# Redesigning a minibinder against a hemerythrin superfamily protein

Our target is a hemerythrin superfamily protein from Actinomycetes.

Target sequence: MARRQEKDVIDLLVEQHEMMRSLFPRVRDAKGAAKRDLFETLVRLLAVHETAEEEVVHPIARREIANGERVVQARRKEEADAKARLTELHDLGVDHPQFDAKLETLADAVDKHSTSEEDIEFPGLREKVSPEDLMKLAGVLESAEAMAPTRPHPATGESATANTLAGPPLALFDRARDRIRDWTRDNT

Starting binder: QNPAAAAFYFLMEKKDYPGALRVLFGFGRALDDRDDDDDDDDDDDDDDDDFKQYMEMIRVFADLARQ

Co-folded model of the target and the binder:
Amino acid sequence: MARRQEKDVIDLLVEQHEMMRSLFPRVRDAKGAAKRDLFETLVRLLAVHETAEEEVVHPIARREIANGERVVQARRKEEADAKARLTELHDLGVDHPQFDAKLETLADAVDKHSTSEEDIEFPGLREKVSPEDLMKLAGVLESAEAMAPTRPHPATGESATANTLAGPPLALFDRARDRIRDWTRDNT
Amino acid sequence: QNPAAAAFYFLMEKKDYPGALRVLFGFGRALDDRDDDDDDDDDDDDDDDDFKQYMEMIRVFADLARQ
Repeated sequence: MARRQEKDVIDLLVEQHEMMRSLFPRVRDAKGAAKRDLFETLVRLLAVHETAEEEVVHPIARREIANGERVVQARRKEEADAKARLTELHDLGVDHPQFDAKLETLADAVDKHSTSEEDIEFPGLREKVSPEDLMKLAGVLESAEAMAPTRPHPATGESATANTLAGPPLALFDRARDRIRDWTRDNT
Repeated sequence: QNPAAAAFYFLMEKKDYPGALRVLFGFGRALDDRDDDDDDDDDDDDDDDDFKQYMEMIRVFADLARQ
């Protein structure tokens, strides 16, 4: 098996999977402000990771791997479910008695989703996509992480609800995607 | 003439890399999202053209945004 000397997009996505796997137990085991901070970190990582999958990985995998349409459709359903579970956890709050149980359900779903990609999509992409293109995709992913539109803006004032996240990162990302989608439709 | 591609290249020329990245991501999602329901004939090349445009935009972004 040839060993790559620099990280391609698959390597970066696997690193994100491992970061998420390590964060879930850290959120569960933390308390108070630390638990809230770790959960916000998990929310941001998951949002960035799923956006990269939805907008970069899936369009390529759909065309390049065997049964790509069906494989990608399954992953998109898993991603939508994870977003819904994450929103539920955010609204519930880390101190709620049901938070840890629901967090564990999300952790299991994310782990299964990540394992499916590691077993199916990622090997398929490495087989079908050139090493040069995989490296260029890594550059795009790294730029997205550096420019993360999910980064909270400065506080708008003390009346902003500090007990709720300063605007959910997923909502900012969704608005950006909706604007681009509307623009594409209107220019025909 | 693909309007999303035109917007991407315009934003790249302006060095608005966050904006160009958003357009690139929207292009990728649009490849998955809205397909013609009545193009089940022999039009493999049309789908491939949009995909090839997407891959070219990825390559351009990676080359220019590297600094």

Every structure and every change in binding we discuss is a computed prediction, not a measurement.

## 1. Phe25Asn

We begin in the binder's second helix, where Phe25Asn trades an aromatic ring for a small amide. The starting binder has no reliable placement on the target, so we cannot say what Phe25 touches.

If we apply this replacement, predicted binding goes down. The variant has no clear placement either, leaving no contacts to explain the result. The starting binder remains our parent, the design we build on.

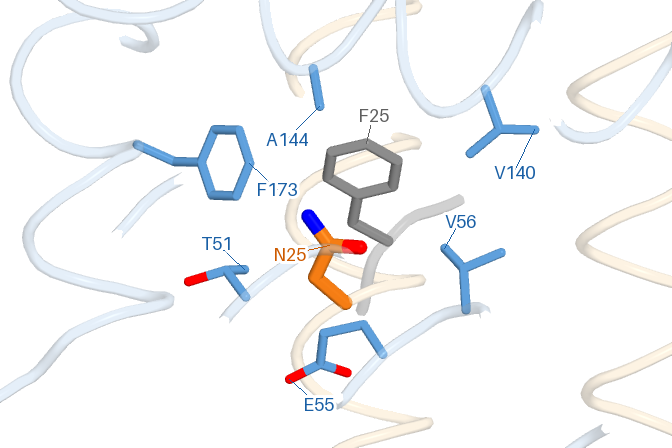
Phe25Asn near target Glu55, Val56 and Ala144, with the old side chain in gray, the new one in orange and target residues in blue. These views use one predicted model apiece and draw its polar contacts as dashes; some don't hold up in repeat predictions, and the text doesn't count them.

## 2. Asp32Gln

Further along that helix, Asp32Gln replaces a short acid, whose contacts are likewise unknown, with a longer, neutral amide.

This design is predicted to bind far more strongly, and it becomes the parent. We now have a defined complex, with Gln32 resting against target Glu54, His58, Pro59 and Arg76. Removing a negative charge near Glu54 may help, as may the extra reach.

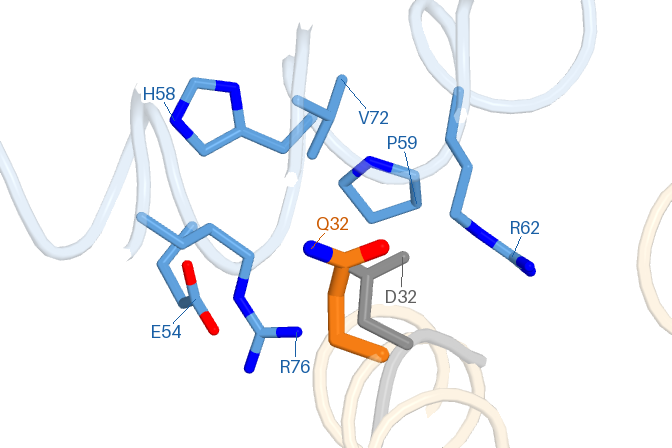
Asp32Gln among target Glu54, His58, Pro59 and Arg76.

## 3. Asp35Ala

One turn on, binder Asp35 lies against target Arg62 and forms a salt bridge with it. Asp35Ala cuts that side chain back to a methyl group.

The modelled interface is better than the parent's, so we carry the replacement forward. Ala35 still touches Arg62, and a salt bridge appears between binder Asp48 and target Arg63. Why might giving up an ion pair pay? Alanine favors a helix much more than aspartate does, and it may steady this very acidic stretch.

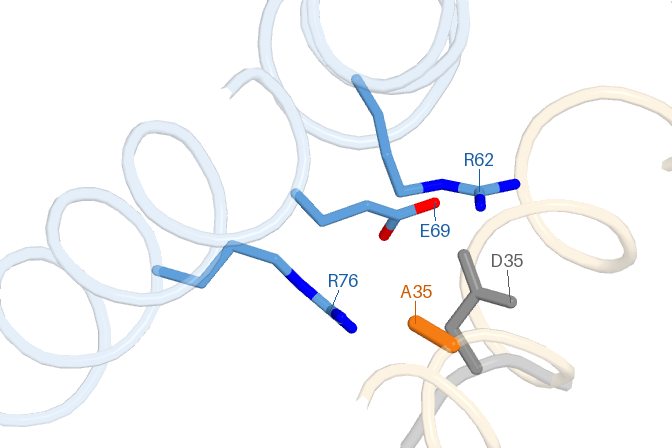
Asp35Ala beside target Arg62, Glu69 and Arg76.

## 4. Phe25Asn

We return to Phe25Asn, this time in a parent where we can see the ring lying against target Glu55, Val56 and Ala144.

The predicted interaction suffers badly, and we keep the parent. The variant no longer settles into a dependable position. Valine and alanine offer a nonpolar surface, which a short, polar asparagine probably covers poorly.

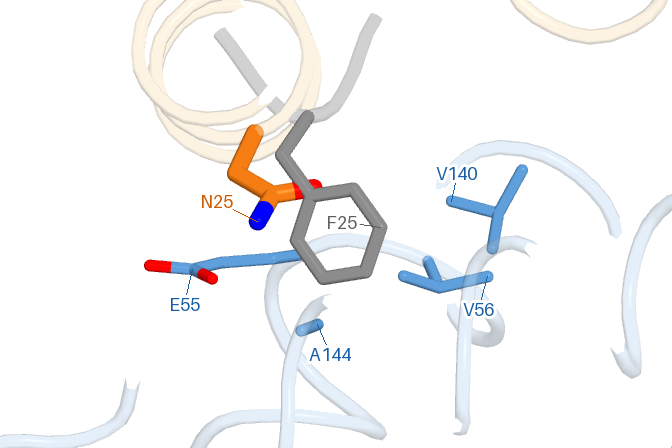
Phe25Asn with target Glu55, Val56, Val140 and Ala144.

## 5. Phe25Met

Stay with that ring and its neighbors, target Glu55, Val56 and Ala144. Phe25Met puts a flexible, sulfur-containing chain in its place.

The replacement improves predicted binding and joins the parent. Met25 keeps the same partners, while binder Leu21 gains contact with target Met147 and binder Tyr54 makes a hydrogen bond to the backbone of target Val56. My reading is that this site needs a hydrophobic group, and a pliable one lets the surrounding residues settle closer.

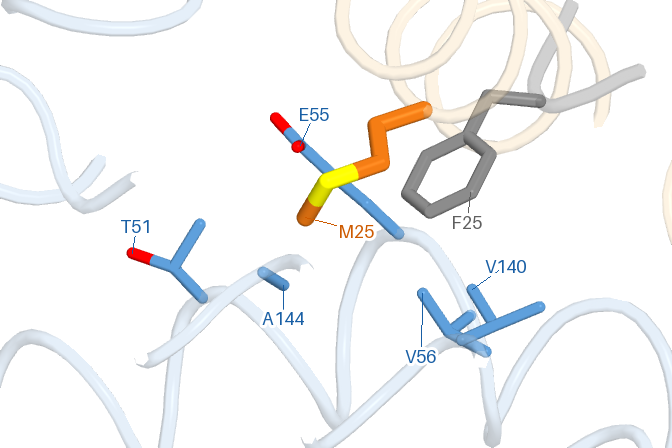
Phe25Met with target Thr51, Glu55, Val56 and Ala144.

## 6. Gly28Arg + Met55Lys + Ile58Phe

Now consider Gly28Arg + Met55Lys + Ile58Phe. In the binder's second helix, Gly28 grazes target Glu55 and Pro59. In its third, Met55 meets target Ile60, and Ile58 meets target Leu137.

If we make these replacements together, predicted binding falls sharply, so the parent stands. No trustworthy complex emerges. Arginine could crowd the interface, lysine brings charge to a nonpolar contact, and phenylalanine may be too bulky, but we cannot separate their effects.

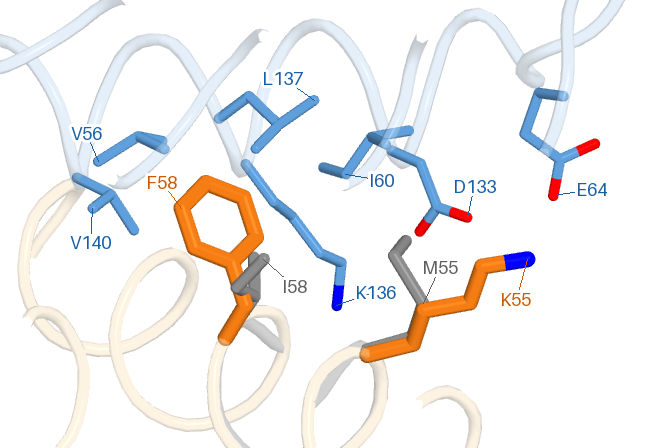
Met55Lys + Ile58Phe laid onto the parent's pose, near target Ile60, Asp133 and Leu137.

## 7. Arg66Ser

Near the binder's C terminus, Arg66 only brushes target Met135 and Gly139. Arg66Ser shortens it and removes its charge.

This design is expected to bind about as strongly as the parent, which we retain. Ser66 keeps a faint contact with Gly139. Apparently the long arginine contributes little at this edge.

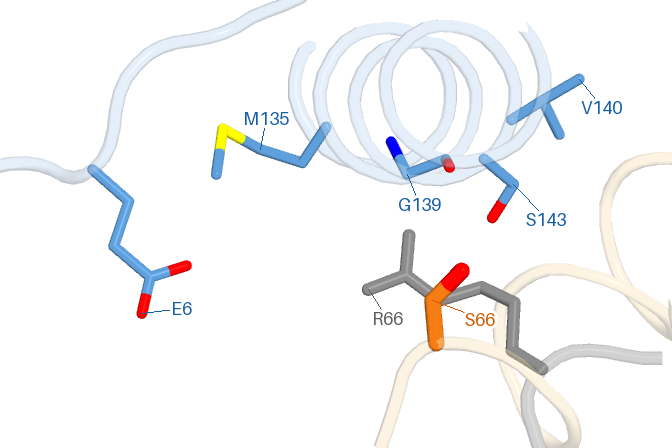
Arg66Ser near target Met135, Gly139 and Ser143.

## 8. Gly28Trp

Gly28Trp exchanges the smallest residue for the largest, at the spot where the binder lightly touches target Glu55 and Pro59.

The computed interface is far worse than the parent's, and glycine stays. The binder again loses its defined placement, this time through a single replacement. The helices probably approach too closely here for a large side chain, which would also fit the design containing Arg28.

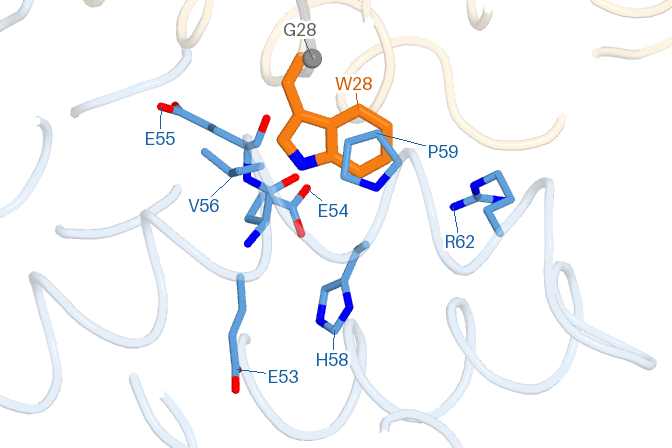
Gly28Trp laid onto the parent's pose, with target Glu55, His58 and Pro59.

## 9. Asp49Arg

What about reversing a charge? Asp49Arg does so in the binder's third helix, where Asp49 has no lasting contact with the target.

The predicted interaction is essentially unaffected, and the parent is unchanged. Arg49 finds no regular partner either, presumably remaining in solvent. Binder Arg29 picks up a contact with target Arg177, without evident benefit.

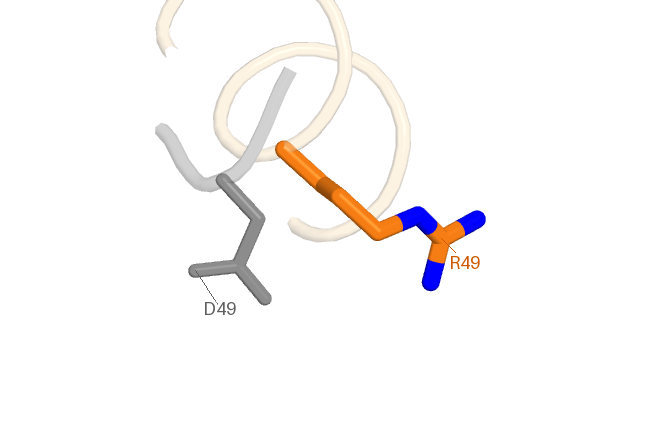
Asp49Arg, with no target residue close enough to be drawn.

## 10. Ala5Val + Gln32Met + Tyr54Phe

Ala5Val + Gln32Met + Tyr54Phe alters each binder helix. Ala5 has no stable target partner. Gln32 lies against target His58, Pro59 and Arg76, with a hydrogen bond to Arg62 and a backbone hydrogen bond to Arg76. Tyr54 covers target Pro59 and Ile60 and hydrogen-bonds to the backbone of Glu55 and Val56.

The combination improves predicted binding, and all three replacements enter the parent. Val5 stays out of contact, Met32 lies along target His58, Pro59, Arg62 and Arg76, and Phe54 still covers Pro59 and Ile60. Notice that those hydrogen bonds are gone. Nonpolar groups may serve here because they cost less to pull out of water, though no single replacement can take the credit.

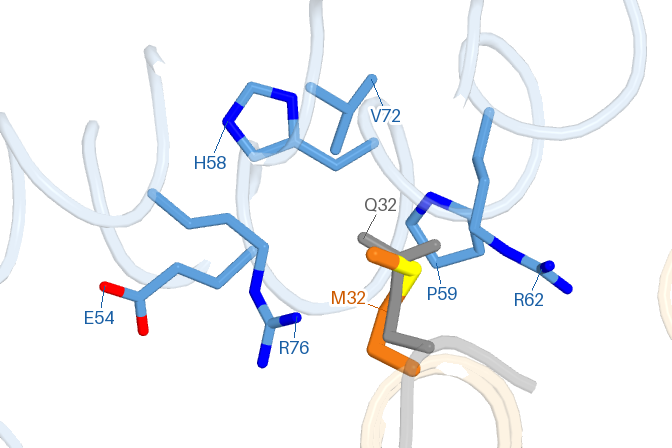
Gln32Met among target His58, Pro59, Arg62 and Arg76.

## 11. Asp44Glu + Asp47Lys + Ala65Val

Asp44Glu + Asp47Lys + Ala65Val falls entirely within the binder's third helix. Asp44 makes no persistent contact, Asp47 hydrogen-bonds through its backbone to target Arg63, and Ala65 skims target Ser143.

If we apply this set, predicted binding stays about flat, so we leave it behind. The new residues behave much like the old, while binder Arg29 gains contact with target Glu54. Lys47 likely preserves the hydrogen bond because that bond uses the main chain.

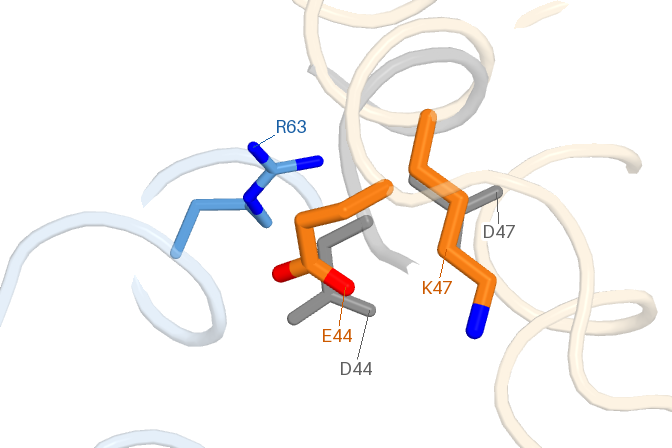
Asp44Glu + Asp47Lys with target Arg63.

## 12. Asp48Glu

Next door, binder Asp48 forms a salt bridge with target Arg63. Asp48Glu keeps the charge and adds a methylene group.

This design is predicted to bind about as well as the parent, and we keep aspartate. Glu48 now only grazes Arg63, and binder Asp47 loses its backbone hydrogen bond to that residue. These polar contacts therefore seem to be worth little, perhaps because water competes for them.

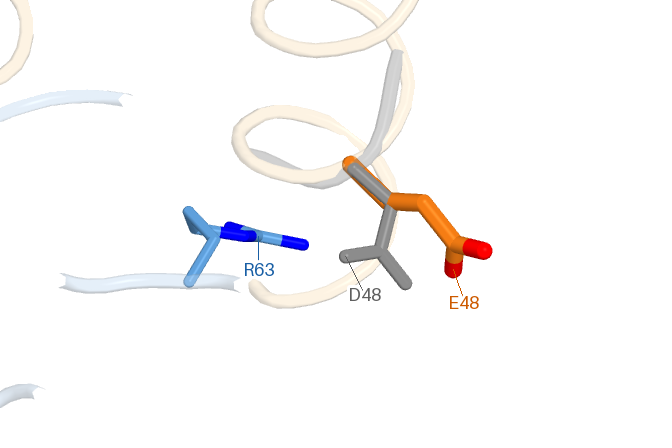
Asp48Glu beside target Arg63.

## 13. Gln1Met + Gly19Ala + Met32Gln

In Gln1Met + Gly19Ala + Met32Gln, neither the binder's terminal Gln1 nor its second-helix Gly19 regularly touches the target. Met32 rests on target His58, Pro59, Arg62 and Arg76.

The modelled interface is worse than the parent's, and we set the design aside. Met1 and Ala19 remain uninvolved, while Gln32 holds only His58 and Pro59. Lost contact with the arginines is a plausible cause, although the other replacements could act indirectly.

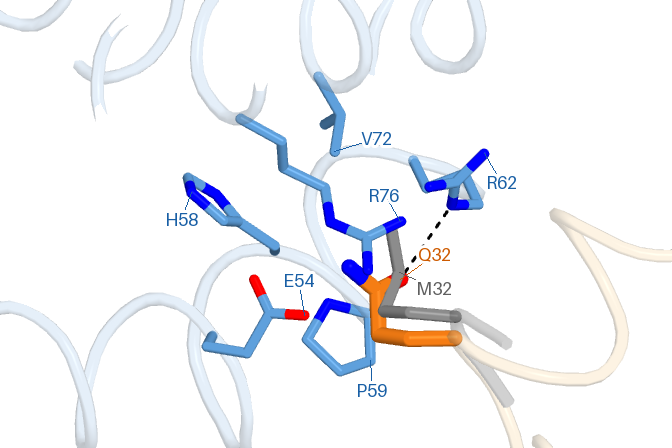
Met32Gln with target His58, Pro59, Arg62 and Arg76.

## 14. Arg66Ser

Here is Arg66Ser again, now in a parent whose Arg66 makes no consistent contact with the target.

The computed interaction hardly changes, and the parent stays. Ser66 does settle against target Gly139, so you can see that an added contact at the rim need not bring a gain.

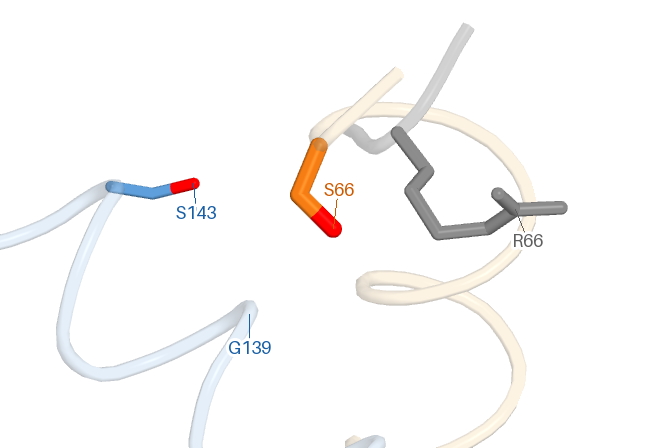
Arg66Ser beside target Gly139 and Ser143.

## 15. Leu21Phe

Back in the binder's second helix, Leu21 nestles against target Ser143, Ala144 and Met147. Leu21Phe gives it an aromatic ring.

The replacement weakens predicted binding, so leucine remains. Phe21 reaches the same partners, but the binder shifts. Its Leu31 gains target Pro59, while its Met25 loses target Ala144 and its Phe61 loses target Val140. The larger ring seems to be accommodated at the expense of neighboring hydrophobic contacts.

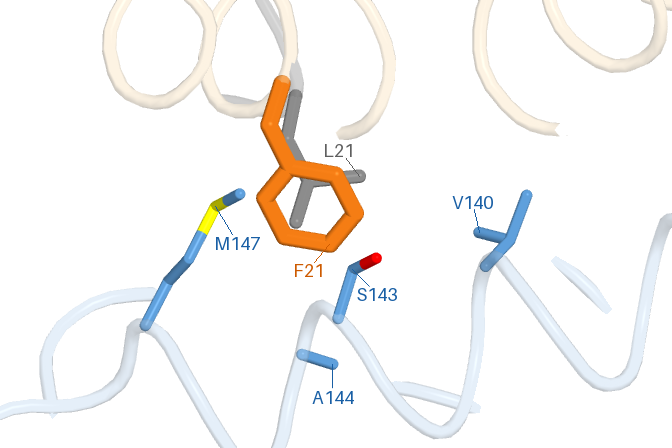
Leu21Phe with target Val140, Ser143, Ala144 and Met147.

## 16. Ala7Arg + Arg22Ala + Met32Gln

Now take Ala7Arg + Arg22Ala + Met32Gln. In the binder's first helix, Ala7 touches target Trp183. In its second, Arg22 lies against target Ile180 and the similarly charged Arg179, and Met32 spans target His58, Pro59, Arg62 and Arg76.

If we apply these replacements, predicted binding goes down, and we keep the parent. Arg7 and Ala22 both lack stable contacts. Gln32 touches His58 and Pro59 and hydrogen-bonds to Arg62, while binder Arg29 comes close to the positive charge of target Arg76. Lost packing may outweigh any repulsion relieved at position 22, but we cannot apportion the loss.

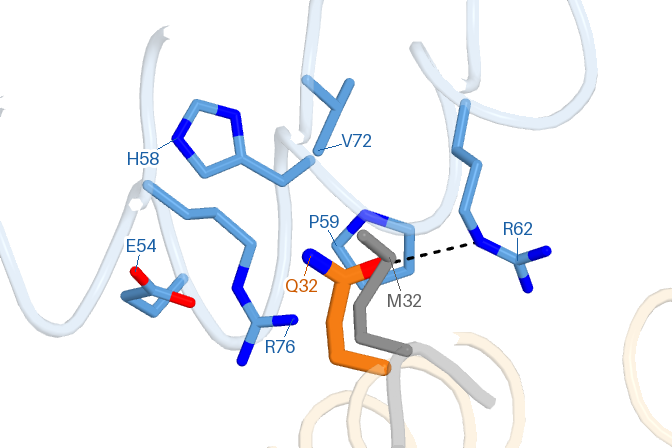
Met32Gln among target His58, Pro59, Arg62 and Arg76.

## What this target wants from a binder

Our best binder is design 10, which carries Ala5Val + Phe25Met + Asp32Met + Asp35Ala + Tyr54Phe relative to the start. It is predicted to bind far better than the starting binder, with a confidently modelled interface.

Final sequence: QNPAVAAFYFLMEKKDYPGALRVLMGFGRALMDRADDDDDDDDDDDDDDDFKQFMEMIRVFADLARQ

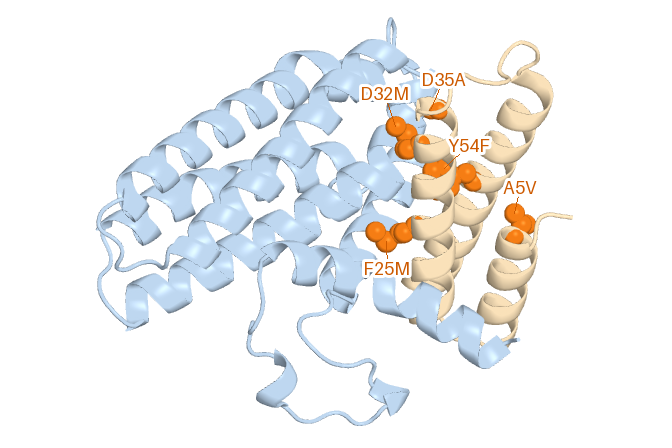
The whole final complex, with the target in pale blue, the binder in pale orange and side chains that differ from the start as orange spheres.

So what should you take away? The predictions favor well-fitted nonpolar side chains across the target's helices. On the binder's second helix, that means leucine at 21 against target Ala144 and Met147, and methionine at 25 against target Val56 and Ala144. Position 32, by target His58 and Pro59, prefers a long, neutral residue: glutamine clearly beats aspartate, and methionine looks better still, though it is only compared alongside other replacements. Alanine is favored over aspartate at 35.

The binder's third helix adds Phe51, Phe54 and Met55 around target Ile60, Ile58 on target Leu137, and Phe61 on target Val140. Its first helix brings Ala7 and Leu11 to target Trp183. Salt bridges link binder Arg29 to target Glu54 and Glu55, Asp36 to target Arg76, Arg59 to target Asp133, and Asp63 to target Lys136, but their individual worth is untested.

The predictions argue against a small polar residue at binder position 25, bulk at 28, an aromatic ring at 21 and aspartate at 32. They are largely indifferent to the replacements tried at 44, 47, 48, 49, 65 and 66.